# Designing a minibinder for a Nocardioides CDGSH zinc finger protein

The target is an iron-binding zinc finger CDGSH type domain-containing protein from Nocardioides.

Target sequence: MSTPRPAGGRGEPAGAPSAEETGHPDVILCPGGPMLLRGDHVVTDEDGRRHRTTRPVSAVCRCGKSAIKPWCDGTHKVLPPQARP

Starting binder: GGVFESYYLSEKQEKKIEKKVRKVLKKDPNYDPKKYKINFLEIYDPENDKFYLLIGNGLYDEPVNLSKKTIRRVLKVYSKETGKKWILLDEYLQ

A model of the two together, with the target as the first chain:
Amino acid sequence: MSTPRPAGGRGEPAGAPSAEETGHPDVILCPGGPMLLRGDHVVTDEDGRRHRTTRPVSAVCRCGKSAIKPWCDGTHKVLPPQARP
Amino acid sequence: GGVFESYYLSEKQEKKIEKKVRKVLKKDPNYDPKKYKINFLEIYDPENDKFYLLIGNGLYDEPVNLSKKTIRRVLKVYSKETGKKWILLDEYLQ
Repeated sequence: MSTPRPAGGRGEPAGAPSAEETGHPDVILCPGGPMLLRGDHVVTDEDGRRHRTTRPVSAVCRCGKSAIKPWCDGTHKVLPPQARP
Repeated sequence: GGVFESYYLSEKQEKKIEKKVRKVLKKDPNYDPKKYKINFLEIYDPENDKFYLLIGNGLYDEPVNLSKKTIRRVLKVYSKETGKKWILLDEYLQ
């Protein structure tokens, strides 16, 4: 059963249409970089703290070196090739 | 499903893009480099040969506070310096 699209217009909560509506997966791993999350999710970090996504697409750290974990800050880009996630 | 990957700019490309993007960002009245660290994530879709940019601030869970004009100018810098067409990942995945 398909869900209705979110109400159109400005001011709606962050998030993306479902995978069924768009044909895009909800979770996308990027070798050498982050994990991408489409839509509204809660991510629990290494300390057990909960972080809610606020963007249609969020990038989760896979390199372990981001200064803003659980989110990617681009640190993977300056790691040597053998340390890339 | 599609497989994306992190796209690694050459050192020369990265330095040149960083310099030009800094100039573009300085023209945006909402940009304060002392307050914001804006992150640019370069992502490649090899299945469709498409290049995406995901833009975040230093508190990634907050909206990016840049004008649409500024964002288009950043994408143009990426496109010119790489010879590839770059689009926003947010817009593509919606």

All structures and outcomes here are computed, so every judgment about binding rests on a predicted interface and none on a measurement.

## The binder's C-terminal helix and N-terminal loop

The first variant combines L41M, E62F and L93H. L41 rests against target C72, E62 grazes target T54 and R55, and L93 nestles among target H24, I28, R38 and V57. It is a poorer predicted binder than the start. M41 adds target A59 and F62 stays peripheral, but H93 holds no steady contact. A polar ring probably suits that partly hydrophobic patch less than leucine does.

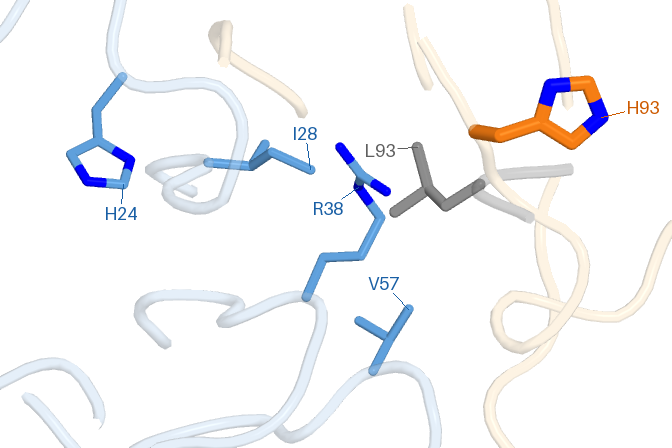
L93H beside target H24, I28, R38 and V57, with the old side chain gray, the new one orange and target residues blue. Only one of the repeated predictions is pictured each time, with dashes for its possible hydrogen bonds; some don't hold up in repeat predictions, and the text doesn't count them.

Next come S6F, Y8D and D61E. S6 hydrogen-bonds to target P31 and H76, Y8 lies across target G32, H76, K77 and R84, and D61 meets target T54 and W71. The result is again a poorer predicted binder. E61 keeps its contacts, but F6 loses both hydrogen bonds and D8 only brushes target R84, suggesting that the trouble lies in the N-terminal loop.

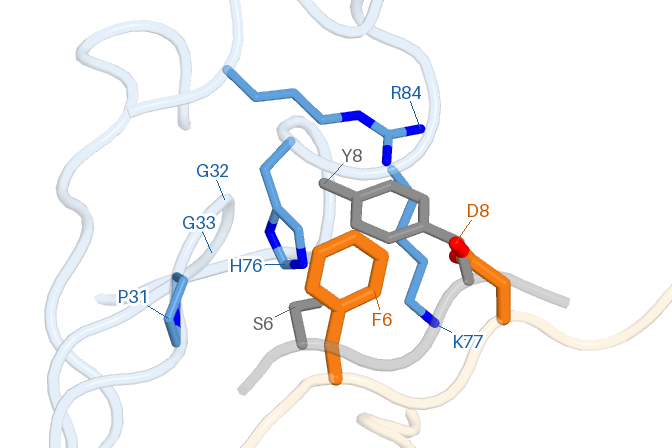
S6F and Y8D near target P31, G32, H76, K77 and R84.

S6A with Y8F removes the hydroxyls from a serine bonded to target H76 and a tyrosine bonded to the backbone of target G32 and H76. This is a better predicted binder and becomes the best design so far. A6 retains the backbone bond to target P31, and F8 covers the same residues as the tyrosine. Shape seems to matter more than hydroxyls, perhaps because burying a polar group costs it its bonds to water.

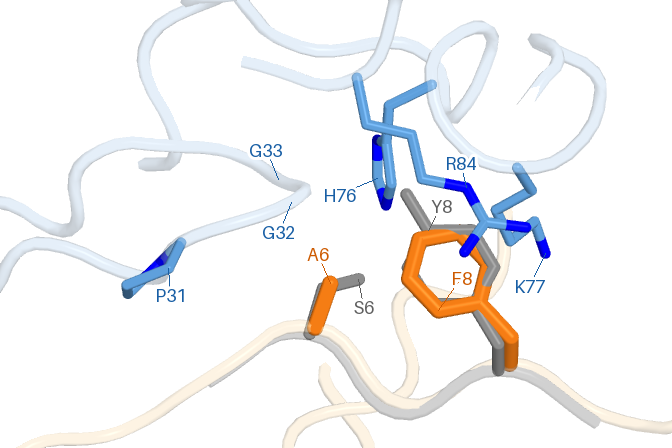
Y8F and S6A beside target P31, G32, H76, K77 and R84.

## Around target R55 and R84

G56Q, D61E and Y92E are added together. G56 skims target R55, D61 touches target T54, R55 and W71, and Y92 leans on target H24. A better predicted binder emerges, and this new best design so far carries all three edits forward.

Q56 hydrogen-bonds to the backbone of target C72, while E61 and E92 make only glancing contact. Elsewhere, binder V3 meets target P31, and binder F4 forms a backbone bond with target L29. Glutamine's reach may help, but no edit is tested alone.

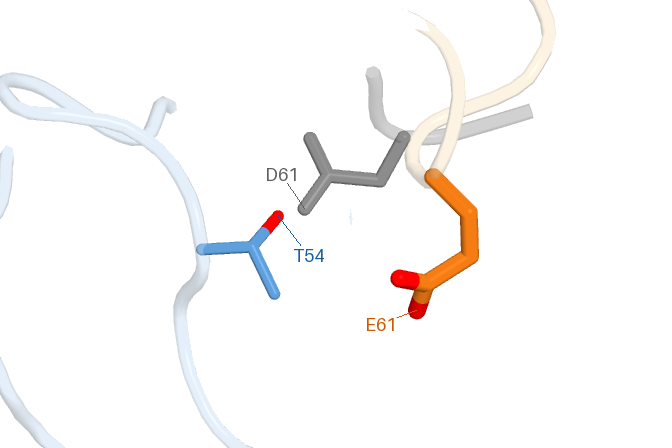
D61E near target T54, with the old binder laid onto the new pose.

F8D and E62F replace the ring covering target G32, H76, K77 and R84 and a glutamate at the fringe of target R55. The variant is a far poorer predicted binder than the best design so far. D8 makes a salt bridge with target R84, but F62 finds no partner and binder A6 lets go of target P31 and G32. An exposed charge pair probably cannot replace the ring's broad contact.

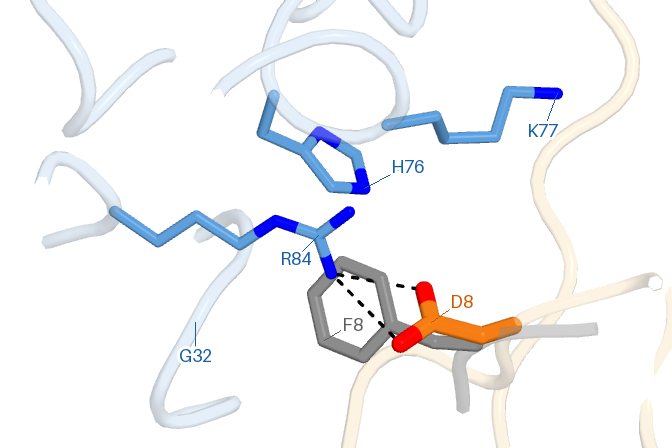
F8D beside target G32, H76, K77 and R84.

Another variant pairs V3I, at a valine touching target P31, with F8E at the same ring. It proves a poorer predicted binder. I3 extends to target L29, while E8 keeps only a salt bridge with target R84. The longer acid apparently cannot stand in for phenylalanine either.

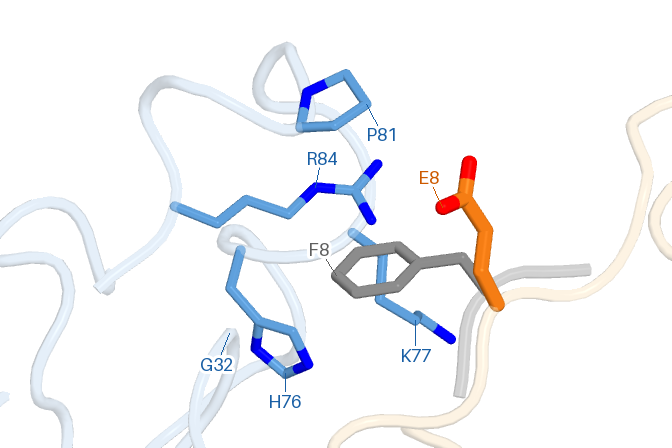
F8E near target G32, H76, K77 and R84.

## The target's P31 loop and T53–S58 stretch

A6F enlarges the alanine lying against target P31 and G32, and E92Q neutralizes a glutamate that hardly reaches target H24. Together they make a far poorer predicted binder, with no reliable placement on the target. Contacts cannot explain this, though a bulky ring may be awkward so close to the target's backbone.

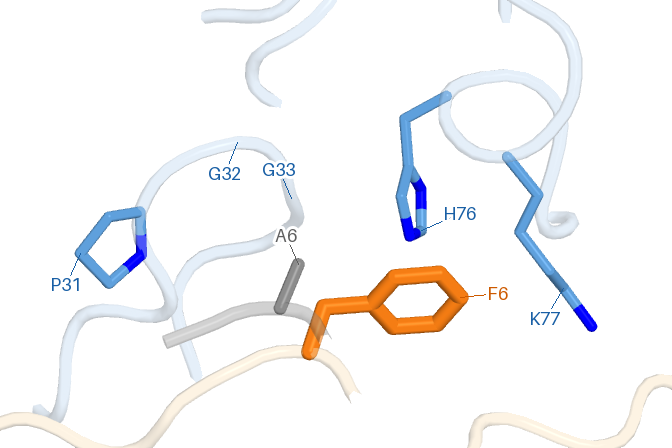
A6F beside target P31, G32 and H76.

V3I returns with E42I and Y60F. V3 touches target P31, and E42 forms a salt bridge with target K77. Y60 spreads over target T53, T54, R55, S58 and W71, hydrogen-bonding to T54, R55 and S58. This too is a far poorer predicted binder, and its position is uncertain. Since V3I previously allowed a defined complex, the lost charge or hydroxyl seems the likelier cause.

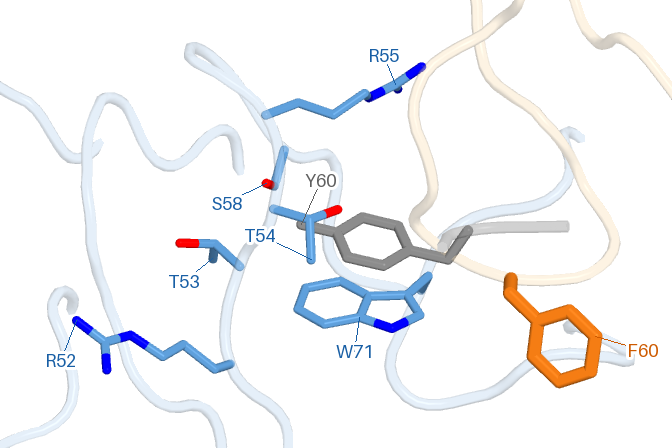
Y60F among target T53, T54, R55, S58 and W71.

F8R, N57I and L93F alter the ring beside target H76, an asparagine making a backbone hydrogen bond with target R55, and the leucine against target I28 and V57. The combination is a far poorer predicted binder. R8 puts positive charge next to target R84, and I57 disengages. F93 keeps leucine's neighbors but loses its backbone bond to target R38. Repulsion plausibly adds to the cost of removing the ring.

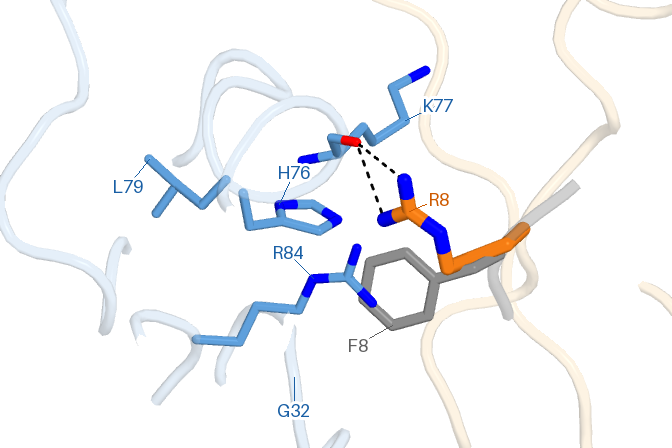
F8R near target G32, H76, K77 and R84.

In E5Y with N57E, the old glutamate grazes target C30 and P31, and the asparagine bonds to target R55. Out comes a poorer predicted binder, although Y5 settles on target P31 and E57 makes a salt bridge with target R55. Binder Y60 loses target T53 and T54, which may outweigh those gains.

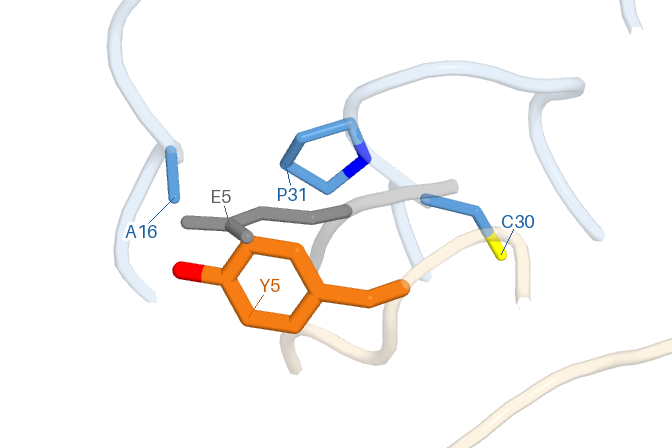
E5Y beside target A16, C30 and P31.

## The binder's first strand and flanking loops

L41V and I43M reshape the side chains resting on target C72 and L36, respectively. The pair yields a far poorer predicted binder, for which no dependable complex is modelled. Valine may be too short or methionine too flexible, but no contacts are available to settle it.

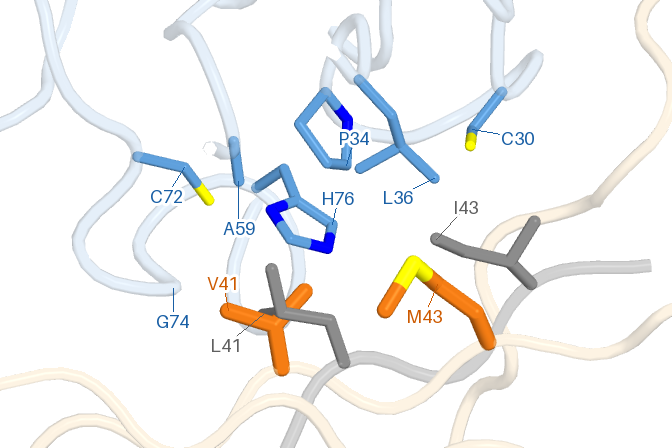
L41V and I43M near target P34, L36, A59 and C72.

L41N changes the leucine on target C72, while E61I changes a glutamate at the edge of target T54. Here the outcome is a far poorer predicted binder. N41 only skims its surroundings, I61 has no lasting contact, and binder F4 loses its bond to target L29. A short polar amide probably fills this site badly.

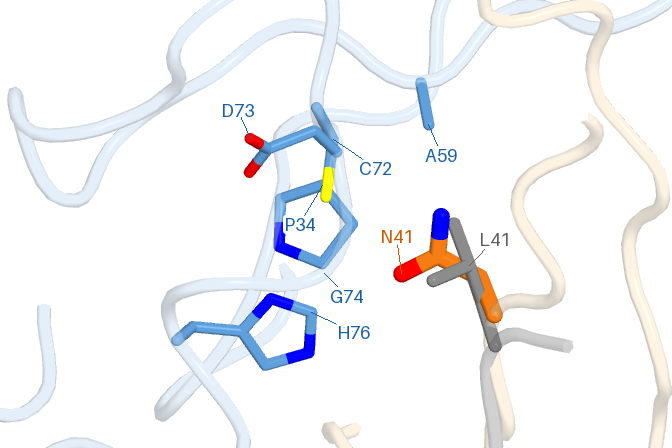
L41N among target P34, A59, C72 and H76.

F8L, N39E and E92A involve the ring spanning target G32 to R84, an asparagine against target D73, and the glutamate near target H24. They give a far poorer predicted binder. L8 retains only target K77, E39 sits against the like-charged target D73, and A92 stays marginal. Hydrophobicity alone seems insufficient at position 8, though the new acid may share the blame.

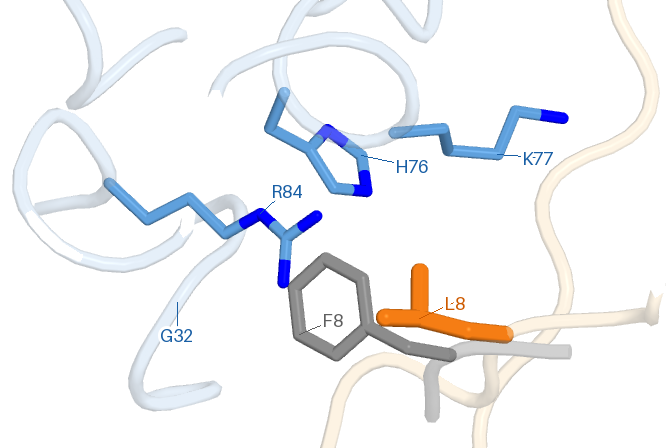
F8L beside target G32, H76, K77 and R84.

F4M replaces a residue that lies on target I28 and bonds to the backbone of target L29, and E61F replaces the glutamate near target T54. This variant is a far poorer predicted binder. M4 keeps target I28 but loses the bond, F61 holds nothing, and binder Y60 slips off target T53 and T54. The ring at position 4 may help align the backbone.

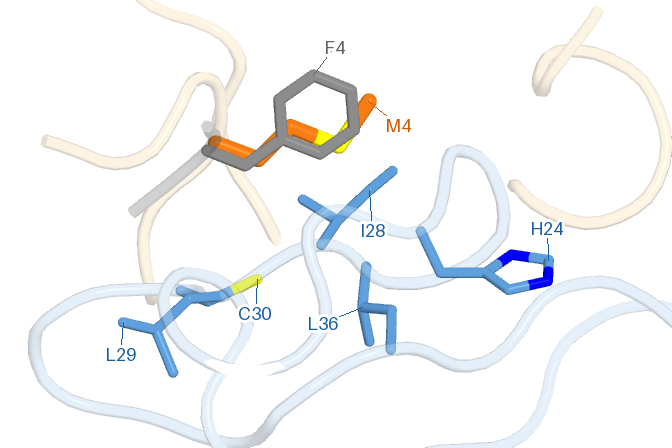
F4M near target I28, L29 and C30.

## The target's W71 and I28 patches

E42D shortens the acid paired with target K77, and Y60V shrinks the tyrosine lying between target T53 and W71. The design is a poorer predicted binder. D42 preserves the salt bridge, whereas V60 has no stable contact, so the missing tyrosine is the likelier cause.

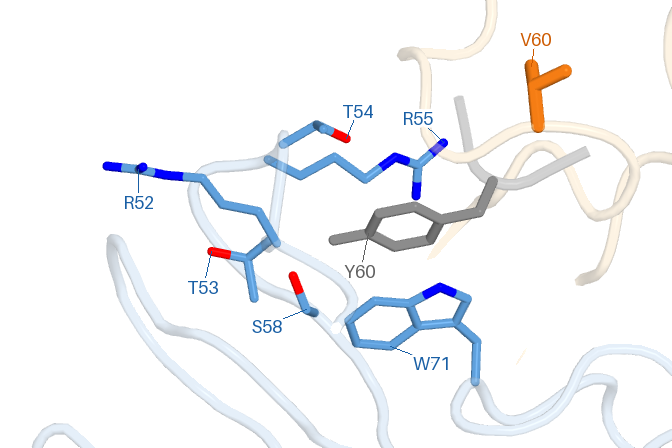
Y60V among target T53, T54, R55, S58 and W71.

L54I changes a leucine loosely near target L36 and A59, and L93W enlarges the one among target H24, I28, R38 and V57. What results is a poorer predicted binder. I54 remains marginal, and W93 adds target P25 but loses the backbone bond to target R38. Extra bulk may displace the helix end.

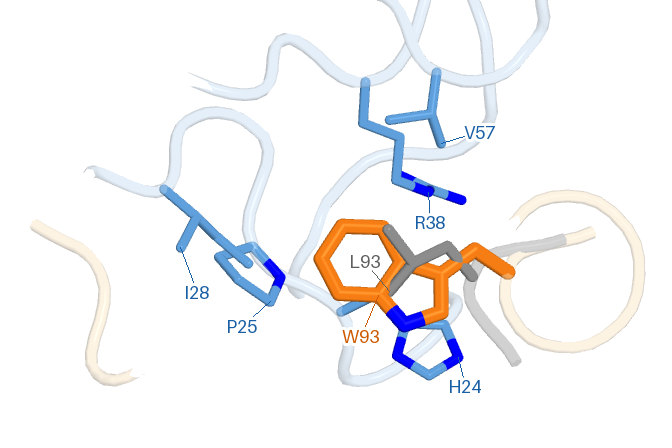
L93W beside target H24, P25, I28, R38 and V57.

## What this target wants

The best design overall carries S6A, Y8F, G56Q, D61E and Y92E. It is a far better predicted binder than the start, with a confidently modelled interface.

Final binder: GGVFEAYFLSEKQEKKIEKKVRKVLKKDPNYDPKKYKINFLEIYDPENDKFYLLIQNGLYEEPVNLSKKTIRRVLKVYSKETGKKWILLDEELQ

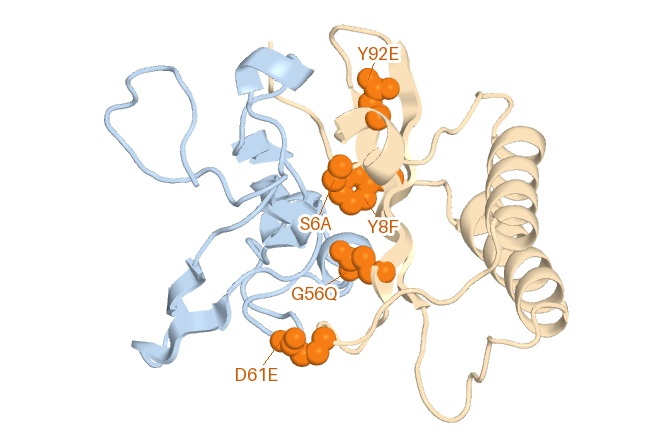
The final complex, with the target pale blue, the binder pale orange and side chains that differ from the start as orange spheres.

Every variant combines edits, so preferences at single positions are inferences. In the binder's N-terminal loop, the predictions favor phenylalanine at 4 against target I28, a small residue at 6 beside target P31, and phenylalanine at 8 across target G32, H76, K77 and R84.

Along the binder's strands, they favor L41 and I43 against target C72 and L36, an acid at 42 for target K77, and the amides Q56 and N57 near target C72 and R55. Binder Y60 covers the target's T53–W71 patch, and binder L93 fits against target I28 and V57 while keeping its backbone bond to target R38.

The predictions argue against charged or aliphatic replacements for F8, bulk at 6, shorter side chains at 41, hydrophobic residues at 61, and rings at 93. New salt bridges do not appear to compensate for the loss of a well-seated aromatic ring.